The starting design was an antibody Fv modelled against PqqD, the peptide chaperone of pyrroloquinoline quinone biosynthesis, from an unclassified Alteromonas. All structures and outcomes described here were computed predictions, and none was tested experimentally.

Target sequence: MSCREVLMTMSNSQDSVSDNVTGSGLTQELTQELSQKLAKAPKLNRLFRLQFEKAQDCHVLLFPEGMIKLNPSAAEILTRVDGVKTQQEICDELRVAFPDAPEDLDEDVKAFLLHAEEKKWVVYVE

Starting design: VH: EVQLVESGGGLVQPGGSLRLSCAASGFKFKFYDMNWVRQAPGKGLEWVSYIDSLTGRTYYADSVKGRFTISRDNAKNSLYLQMNSLRAEDTAVYYCARPSDYSDLFLFFISAEYWGQGTLVTVSS VL: DIVMTQSPLSLPVTPGEPASISCRSSQSLPENVLNTTVDWYLQKPGQSPQLLIYLISDRASGVPDRFSGSGSGTDFTLKISRVEAEDVGVYYCMQNYSPPTFGQGTRLEIK

Structure prediction before any mutation:
Amino acid sequence: MSCREVLMTMSNSQDSVSDNVTGSGLTQELTQELSQKLAKAPKLNRLFRLQFEKAQDCHVLLFPEGMIKLNPSAAEILTRVDGVKTQQEICDELRVAFPDAPEDLDEDVKAFLLHAEEKKWVVYVE
Amino acid sequence: EVQLVESGGGLVQPGGSLRLSCAASGFKFKFYDMNWVRQAPGKGLEWVSYIDSLTGRTYYADSVKGRFTISRDNAKNSLYLQMNSLRAEDTAVYYCARPSDYSDLFLFFISAEYWGQGTLVTVSS
Amino acid sequence: DIVMTQSPLSLPVTPGEPASISCRSSQSLPENVLNTTVDWYLQKPGQSPQLLIYLISDRASGVPDRFSGSGSGTDFTLKISRVEAEDVGVYYCMQNYSPPTFGQGTRLEIK
């Protein structure tokens, strides 16, 4: 399931979604997981390194088997991942940095970090 | 149902300006990067511009850089292309395009699964 | 920019026979960039483009398994194992390693 699919499911339940999200096991589980992450600080898995590639004009995530090119949104989130700032503090920084961002920025960031953990890009510390 | 509807095309003289719109519906527009792709009559496809969903950062093809500006209004579920200093070679059908969900929201893709019907821009004296 | 060069530009095919379209990039596309993609699009007469293949070889939703993609480095191929009448149109390859660029198109026709 993509980050946008997860975030859309959560946003729909908050916005009187057309899908039946009340009693949904998947939506409820994802909401609970996101709540648990808010108090923890993500950090890059030690096998991964975030680097700006000037020739590509983008950030990349480097790991032993290769690399992944990141869009600007992912780069802004991952550059703030340091094992110290909690997930909520990252959201707060992004809202200051991007005051024109959508009201549901926090849900987008939380969904991205959940996806990043599933891909083993980040781990969480308390 | 995902729908993208372009508008604002028309006939314009060289050196003129035109603003295209793309109305999005059937999905959460604000979570998707968006693209413009154009096709000159009888010719192939050419990517024009990209806008990031969170940051609003933009990228442009060299052929339009400095003349075109992509923008979005998430509250209106709308994507725009401001085209200035138009040239005859800008004559094309302009499509807005949304990436597929397989591309993971924050990875750098334009693998465009959904396309509008297009709007024709003709730049002619 | 990376130039994508398609061949052939015109491809008449007898129904039921295989077809193959080649796309060559002007520089090698790195295999170790995992989200670099070469896509294939079909534009049927009078329609908007539709995605057929992404990430070199993955079929988009609803695309029949007679379509397959392959390739690496500078050479990429779209194959249709048995051409059907509904396959008529113009096929475009596209790279997404750098600013996106399309090939010039291959017109597939039933002869």

Residues were numbered sequentially along each chain, with the binder's marked heavy or light. Heavy CDR-H2 sat over target P72 and S73 at the start of a helix, while CDR-H3 bonded to the backbone of the preceding N71 and reached toward F112. CDR-H1 lay between the target's N-terminal region and its acidic D104. Light CDR-L1 ran along the target strand from M67 to K69, hydrogen bonding to its backbone. Each mutant was compared with the parent, meaning the best design at that point.

## Heavy D52E

With heavy D52E, the design ranked far lower than the parent. In CDR-H2, the aspartate had rested against target P72 and S73, hydrogen bonding to both the backbone and the side chain of the serine. Glutamate kept the charge but added a methylene, which suggested that reach mattered, although the mutant gave no reliable pose in which to check this.

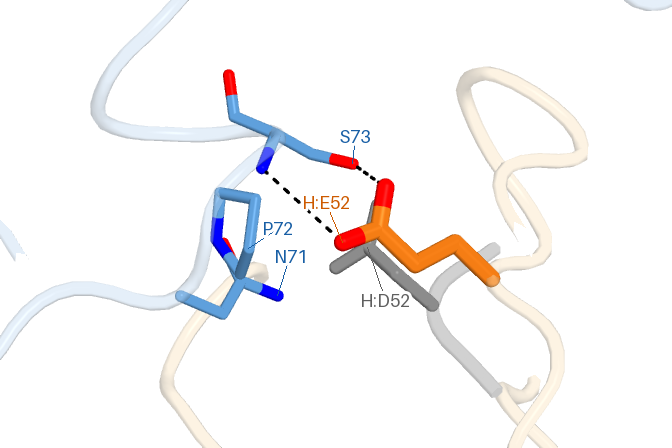
Heavy D52E beside target N71, P72 and S73, with the old side chain in gray, the new one in orange and target residues in blue. These views use one predicted model apiece and draw its polar contacts as dashes; the text counts only contacts that most of the models share.

## Heavy D52M

Predicted affinity fell steeply with heavy D52M. The complex could not be placed with confidence, so the new contacts were unknown. A likely cause was that methionine, long and nonpolar, could not reproduce the aspartate's hydrogen bonds to target S73.

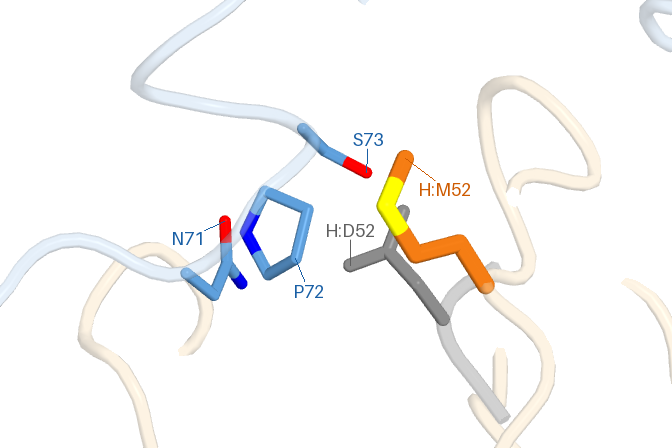
Heavy D52M with target N71, P72 and S73.

## Heavy L54E/L107Q

Heavy L54E/L107Q greatly reduced predicted binding. In CDR-H2, heavy E54 kept the backbone hydrogen bond to target S73, but gave up the leucine's contact with target L105 and brought a negative charge close to target D108. Heavy position 107, in CDR-H3, only grazed target N71 before and after. Repulsion and lost hydrophobic contact at position 54 were plausible causes, though the edits were not separated.

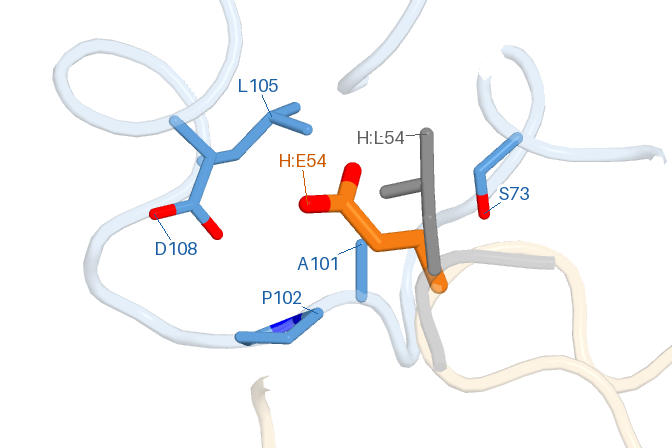
Heavy L54E among target S73, P102, L105 and D108.

## Heavy D33W/L107V

The mutant carrying heavy D33W/L107V ranked worse. Heavy D33 in CDR-H1 had formed a salt bridge with target R4 and a hydrogen bond with N71, whereas tryptophan merely brushed N71. Heavy V107 found a contact with target I68, but the pose shifted, adding contacts in CDR-H2 and CDR-H3 while heavy F31 lost its backbone bond to target R4. The losses in CDR-H1 may have outweighed those gains, but neither edit could be blamed alone.

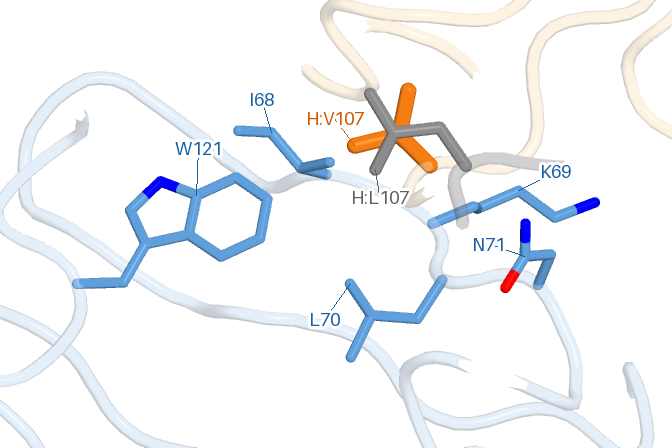
Heavy L107V near target I68, K69, L70 and N71.

## Heavy D52E/R57K

The modelled interface deteriorated with heavy D52E/R57K. Heavy E52 still touched target P72 and bonded to the S73 side chain, but no longer to its backbone, and heavy D33 lost its bond to target N71. Heavy K57, also in CDR-H2, preserved the arginine's salt bridge to target D57 and its contact with P72. The visible damage therefore centred on position 52, consistent with the result for D52E alone.

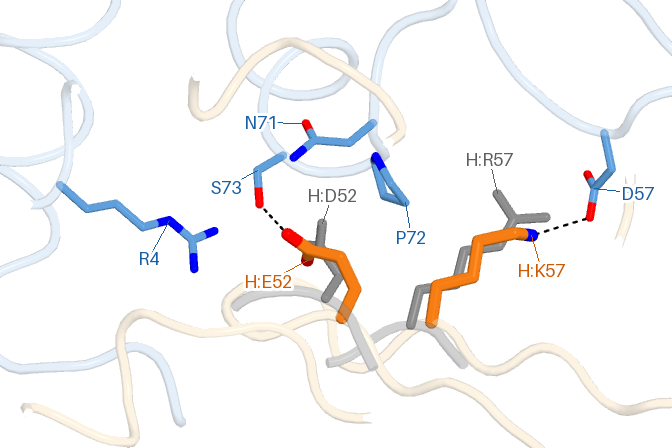
Heavy D52E/R57K with target R4, D57, N71, P72 and S73.

## Heavy R57Y/F106W

Predicted affinity rose with heavy R57Y/F106W, and this mutant became the parent. Heavy Y57 exchanged the salt bridge to target D57 for a hydrogen bond to E76 and contact with F98, while staying against P72. In CDR-H3, heavy W106 retained the backbone bond to target N71 and the contacts with A74 and F112. It left target C3 and S73 but reached R4, L7, A111 and H115. Both aromatic rings seemed suited to covering these partly hydrophobic surfaces, although their separate contributions were unknown and CDR-H1 contacts also rearranged.

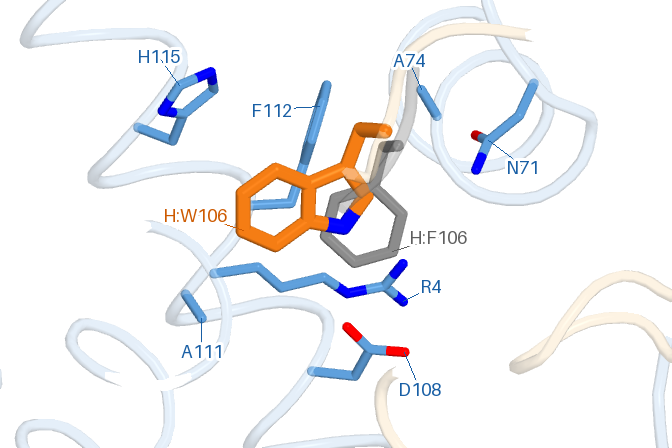
Heavy F106W among target R4, N71, A74, A111, F112 and H115.

## Heavy D52E in the new parent

Introduced alongside heavy Y57 and W106, heavy D52E ranked lower. The glutamate gained a salt bridge to target R4 and a hydrogen bond to N71, and it still bonded to the S73 side chain. However, its bond to the S73 backbone was missing, as was the bond from the heavy L54 backbone to that serine. New polar contacts apparently did not compensate for the disturbed geometry at the start of the helix.

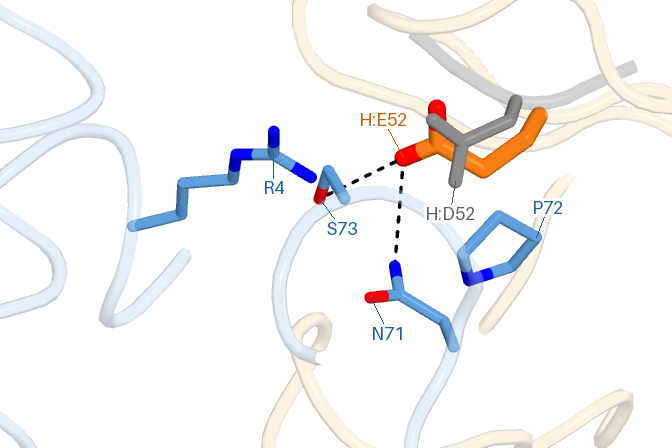
Heavy D52E with target R4, N71, P72 and S73.

## Heavy T55N

Heavy T55N caused a large fall in predicted affinity. This CDR-H2 threonine had nestled against target P72, E76 and F98, whereas asparagine made no persistent contact. Neighbouring heavy D52 and L54 also lost interactions with target S73. The branched, methyl-bearing threonine probably both filled this spot and helped to seat the loop.

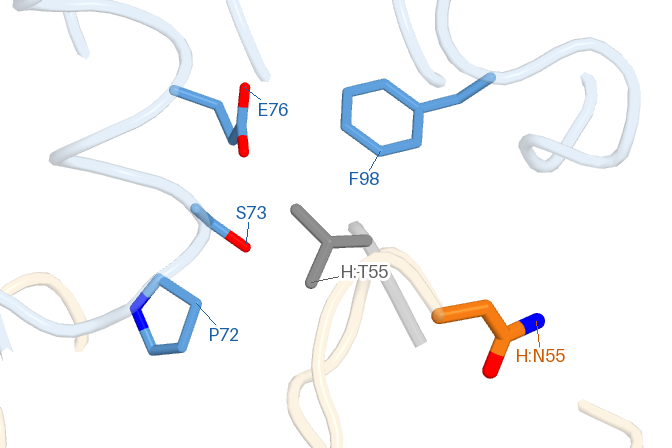
Heavy T55N beside target P72, S73, E76 and F98.

## Heavy S53Q/D101Q

Predicted binding was essentially unchanged by heavy S53Q/D101Q, and the parent was retained. In CDR-H2, heavy Q53 replaced the serine's hydrogen bond to target R4 with one to N71, and also touched S73. In CDR-H3, heavy Q101 removed a negative charge near target E5 but lost the contact with S2. The edits may each have been neutral, or their effects may have cancelled.

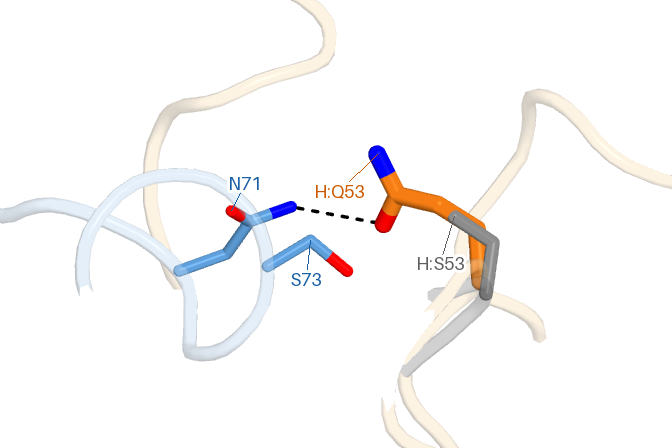
Heavy S53Q near target N71 and S73, with the old binder superimposed on the new pose.

## Heavy S53M

The heavy S53M mutant ranked about level with the parent and was not carried forward. Methionine lay against target R4 where serine had hydrogen bonded to it. As in the preceding mutant, heavy W106 gained contact with target S73, while heavy K28 and F31 withdrew from target E5. Position 53 thus appeared to tolerate longer side chains, whether polar or not.

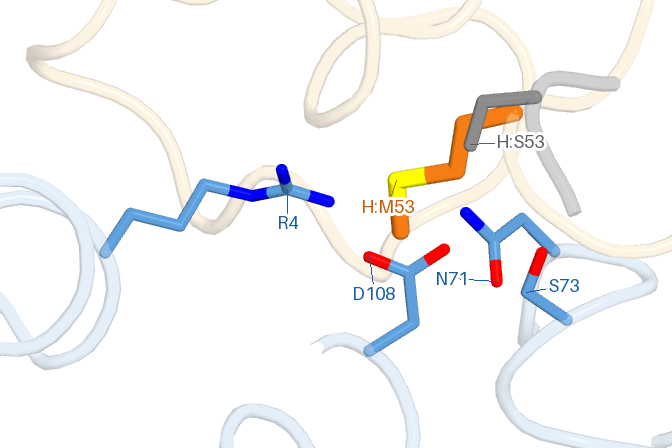
Heavy S53M with target R4, N71, S73 and D108.

## Heavy F27G/D52T

With heavy F27G/D52T, the modelled interface deteriorated severely. Heavy T52 touched target P72 but made none of the aspartate's bonds to S73, although heavy T55 picked up bonds to that serine. Heavy F27 had scarcely reached target E5, and glycine made no lasting contact. Removing the ring may also have loosened CDR-H1, where heavy K28 and F31 lost backbone bonds to the target, so either edit could have contributed.

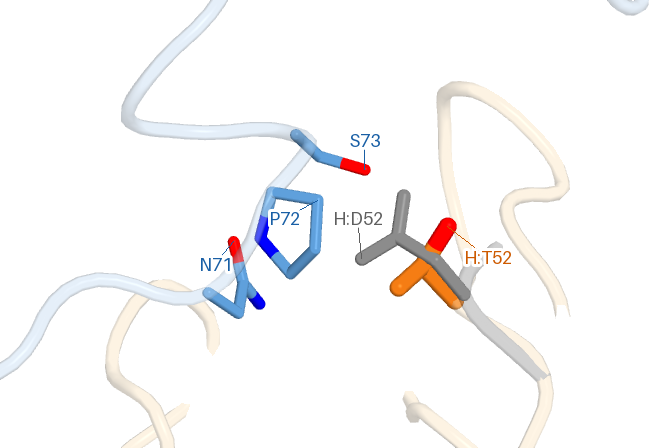
Heavy D52T beside target N71, P72 and S73.

## Heavy T55K/light N35M

The combination heavy T55K/light N35M ranked far worse. In the parent, heavy T55 fitted against target P72, E76 and F98, and light N35 in CDR-L1 hydrogen bonded to the backbone of target K69. Lysine may have been too long for the former site, and methionine lacked the amide for the latter. No dependable pose emerged to test either explanation.

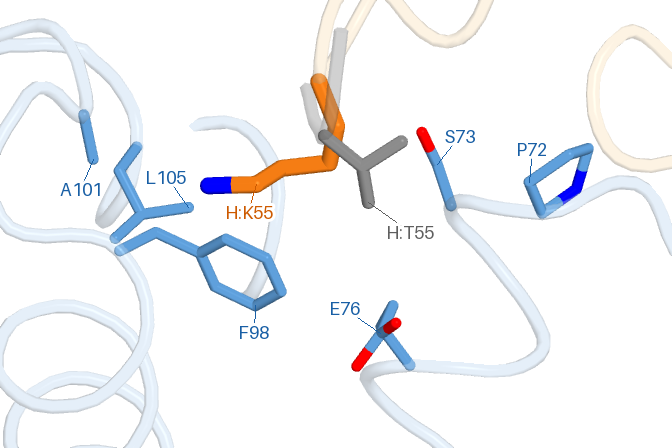
Heavy T55K among target P72, S73, E76 and F98.

## Heavy F31Y/D52Y

Predicted binding was sharply reduced by heavy F31Y/D52Y. In CDR-H1, heavy Y31 gained a hydrogen bond to target D104 but lost the backbone bond to R4 and the contacts with E5 and M8. Heavy Y52 leaned on target N71 and P72 without bonding to S73. That loss echoed the other replacements of heavy D52, although this pair left the effect of F31Y unresolved.

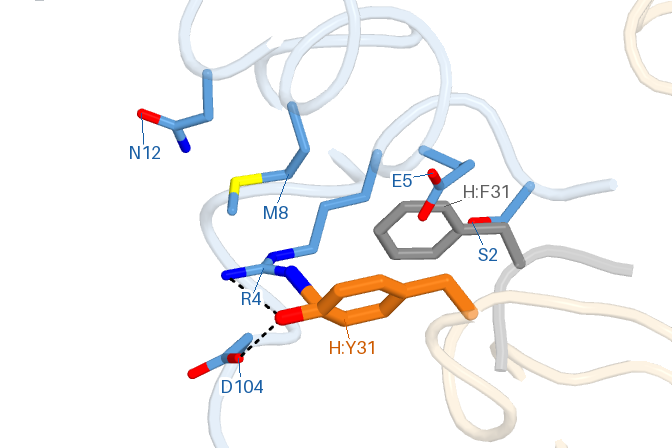
Heavy F31Y near target R4, E5, M8 and D104.

## Heavy D52Y

On its own, heavy D52Y ranked far below the parent. Tyrosine again traded the hydrogen bonds to target S73 for contact with N71 and P72, and a new bond from heavy T55 to target S73 did not rescue it. This edit was therefore sufficient for a large loss, probably because a bulky ring could not stand in for a compact carboxylate at the helix end.

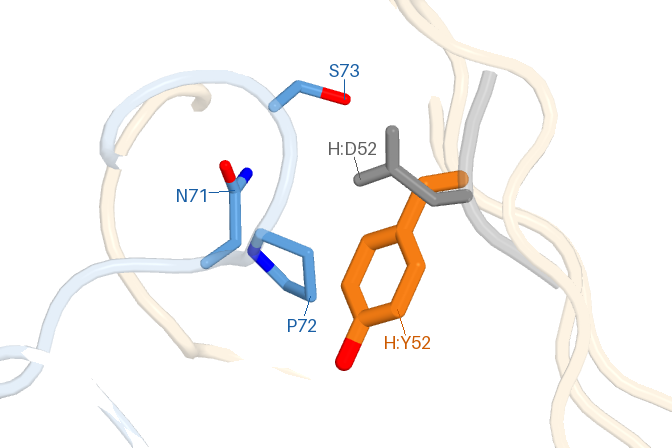
Heavy D52Y with target N71, P72 and S73.

## Heavy L54S

Predicted affinity fell with heavy L54S. Serine formed a hydrogen bond to target D108, but the leucine's contact with target L105 and its backbone bond to S73 disappeared, and heavy T55 came away from target P72. Together with the earlier mutant containing L54E, this suggested that hydrophobic bulk served better here than a polar group.

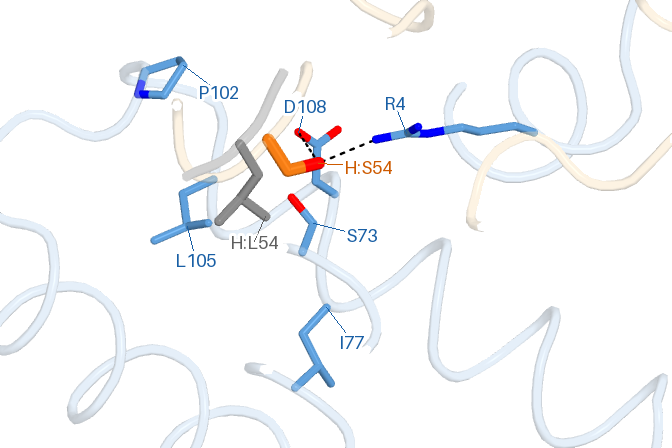
Heavy L54S among target S73, I77, L105 and D108.

## Heavy K30S

The modelled interface improved with heavy K30S, and the edit was kept. The CDR-H1 lysine had formed a salt bridge with target D104. Serine hydrogen bonded to the same residue and touched target P102, while heavy K28 took up a salt bridge to target D104. The shorter side chain may have let both residues engage this acidic loop, offsetting the loss of CDR-H3 contacts with target L7, C58 and I68.

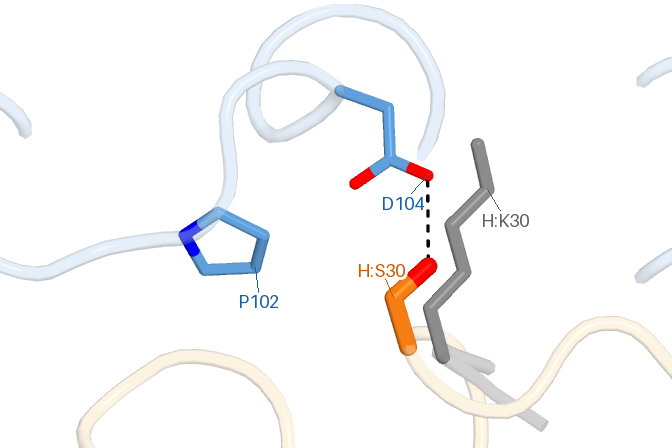
Heavy K30S beside target P102 and D104.

## The resulting design and the target's preferences

The best design overall carried heavy K30S/R57Y/F106W. It ranked far higher than the starting design, and its interface was predicted with confidence.

Final design: VH: EVQLVESGGGLVQPGGSLRLSCAASGFKFSFYDMNWVRQAPGKGLEWVSYIDSLTGYTYYADSVKGRFTISRDNAKNSLYLQMNSLRAEDTAVYYCARPSDYSDLWLFFISAEYWGQGTLVTVSS VL: DIVMTQSPLSLPVTPGEPASISCRSSQSLPENVLNTTVDWYLQKPGQSPQLLIYLISDRASGVPDRFSGSGSGTDFTLKISRVEAEDVGVYYCMQNYSPPTFGQGTRLEIK

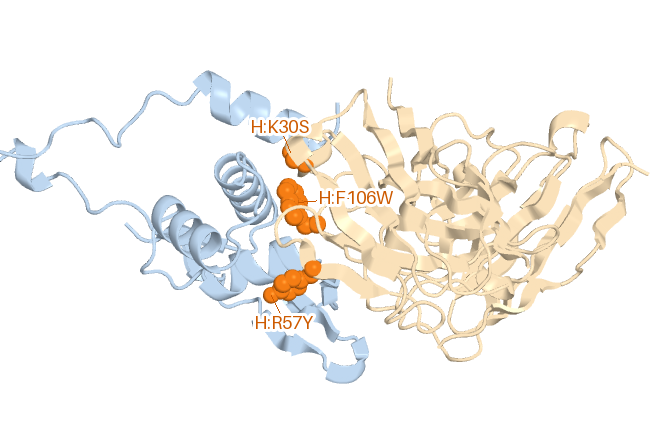
The whole final complex, with the target in pale blue, the binder in pale orange and side chains that differ from the start as orange spheres.

The predictions favored, above all, a close fit of CDR-H2 around target P72 and S73. Aspartate at heavy position 52 was the only residue tried there that was seen to bond to both the backbone and the side chain of that serine. Beside it, the preferred residues were a hydrophobic leucine at heavy 54, facing target L105, and a compact threonine at heavy 55, against target P72, E76 and F98. Heavy 53 was permissive.

Around this core, the models favored tyrosine at heavy 57 together with tryptophan at heavy 106, and a small hydrogen-bonding residue at heavy 30 next to target D104. The best design also kept heavy D33 bonded to target N71, and light N32, L34 and N35 bonded along the target strand, though none of these was tested alone. The predictions argued against replacing heavy D52, even with glutamate, and against making heavy 54 polar or acidic or putting a longer polar side chain at heavy 55.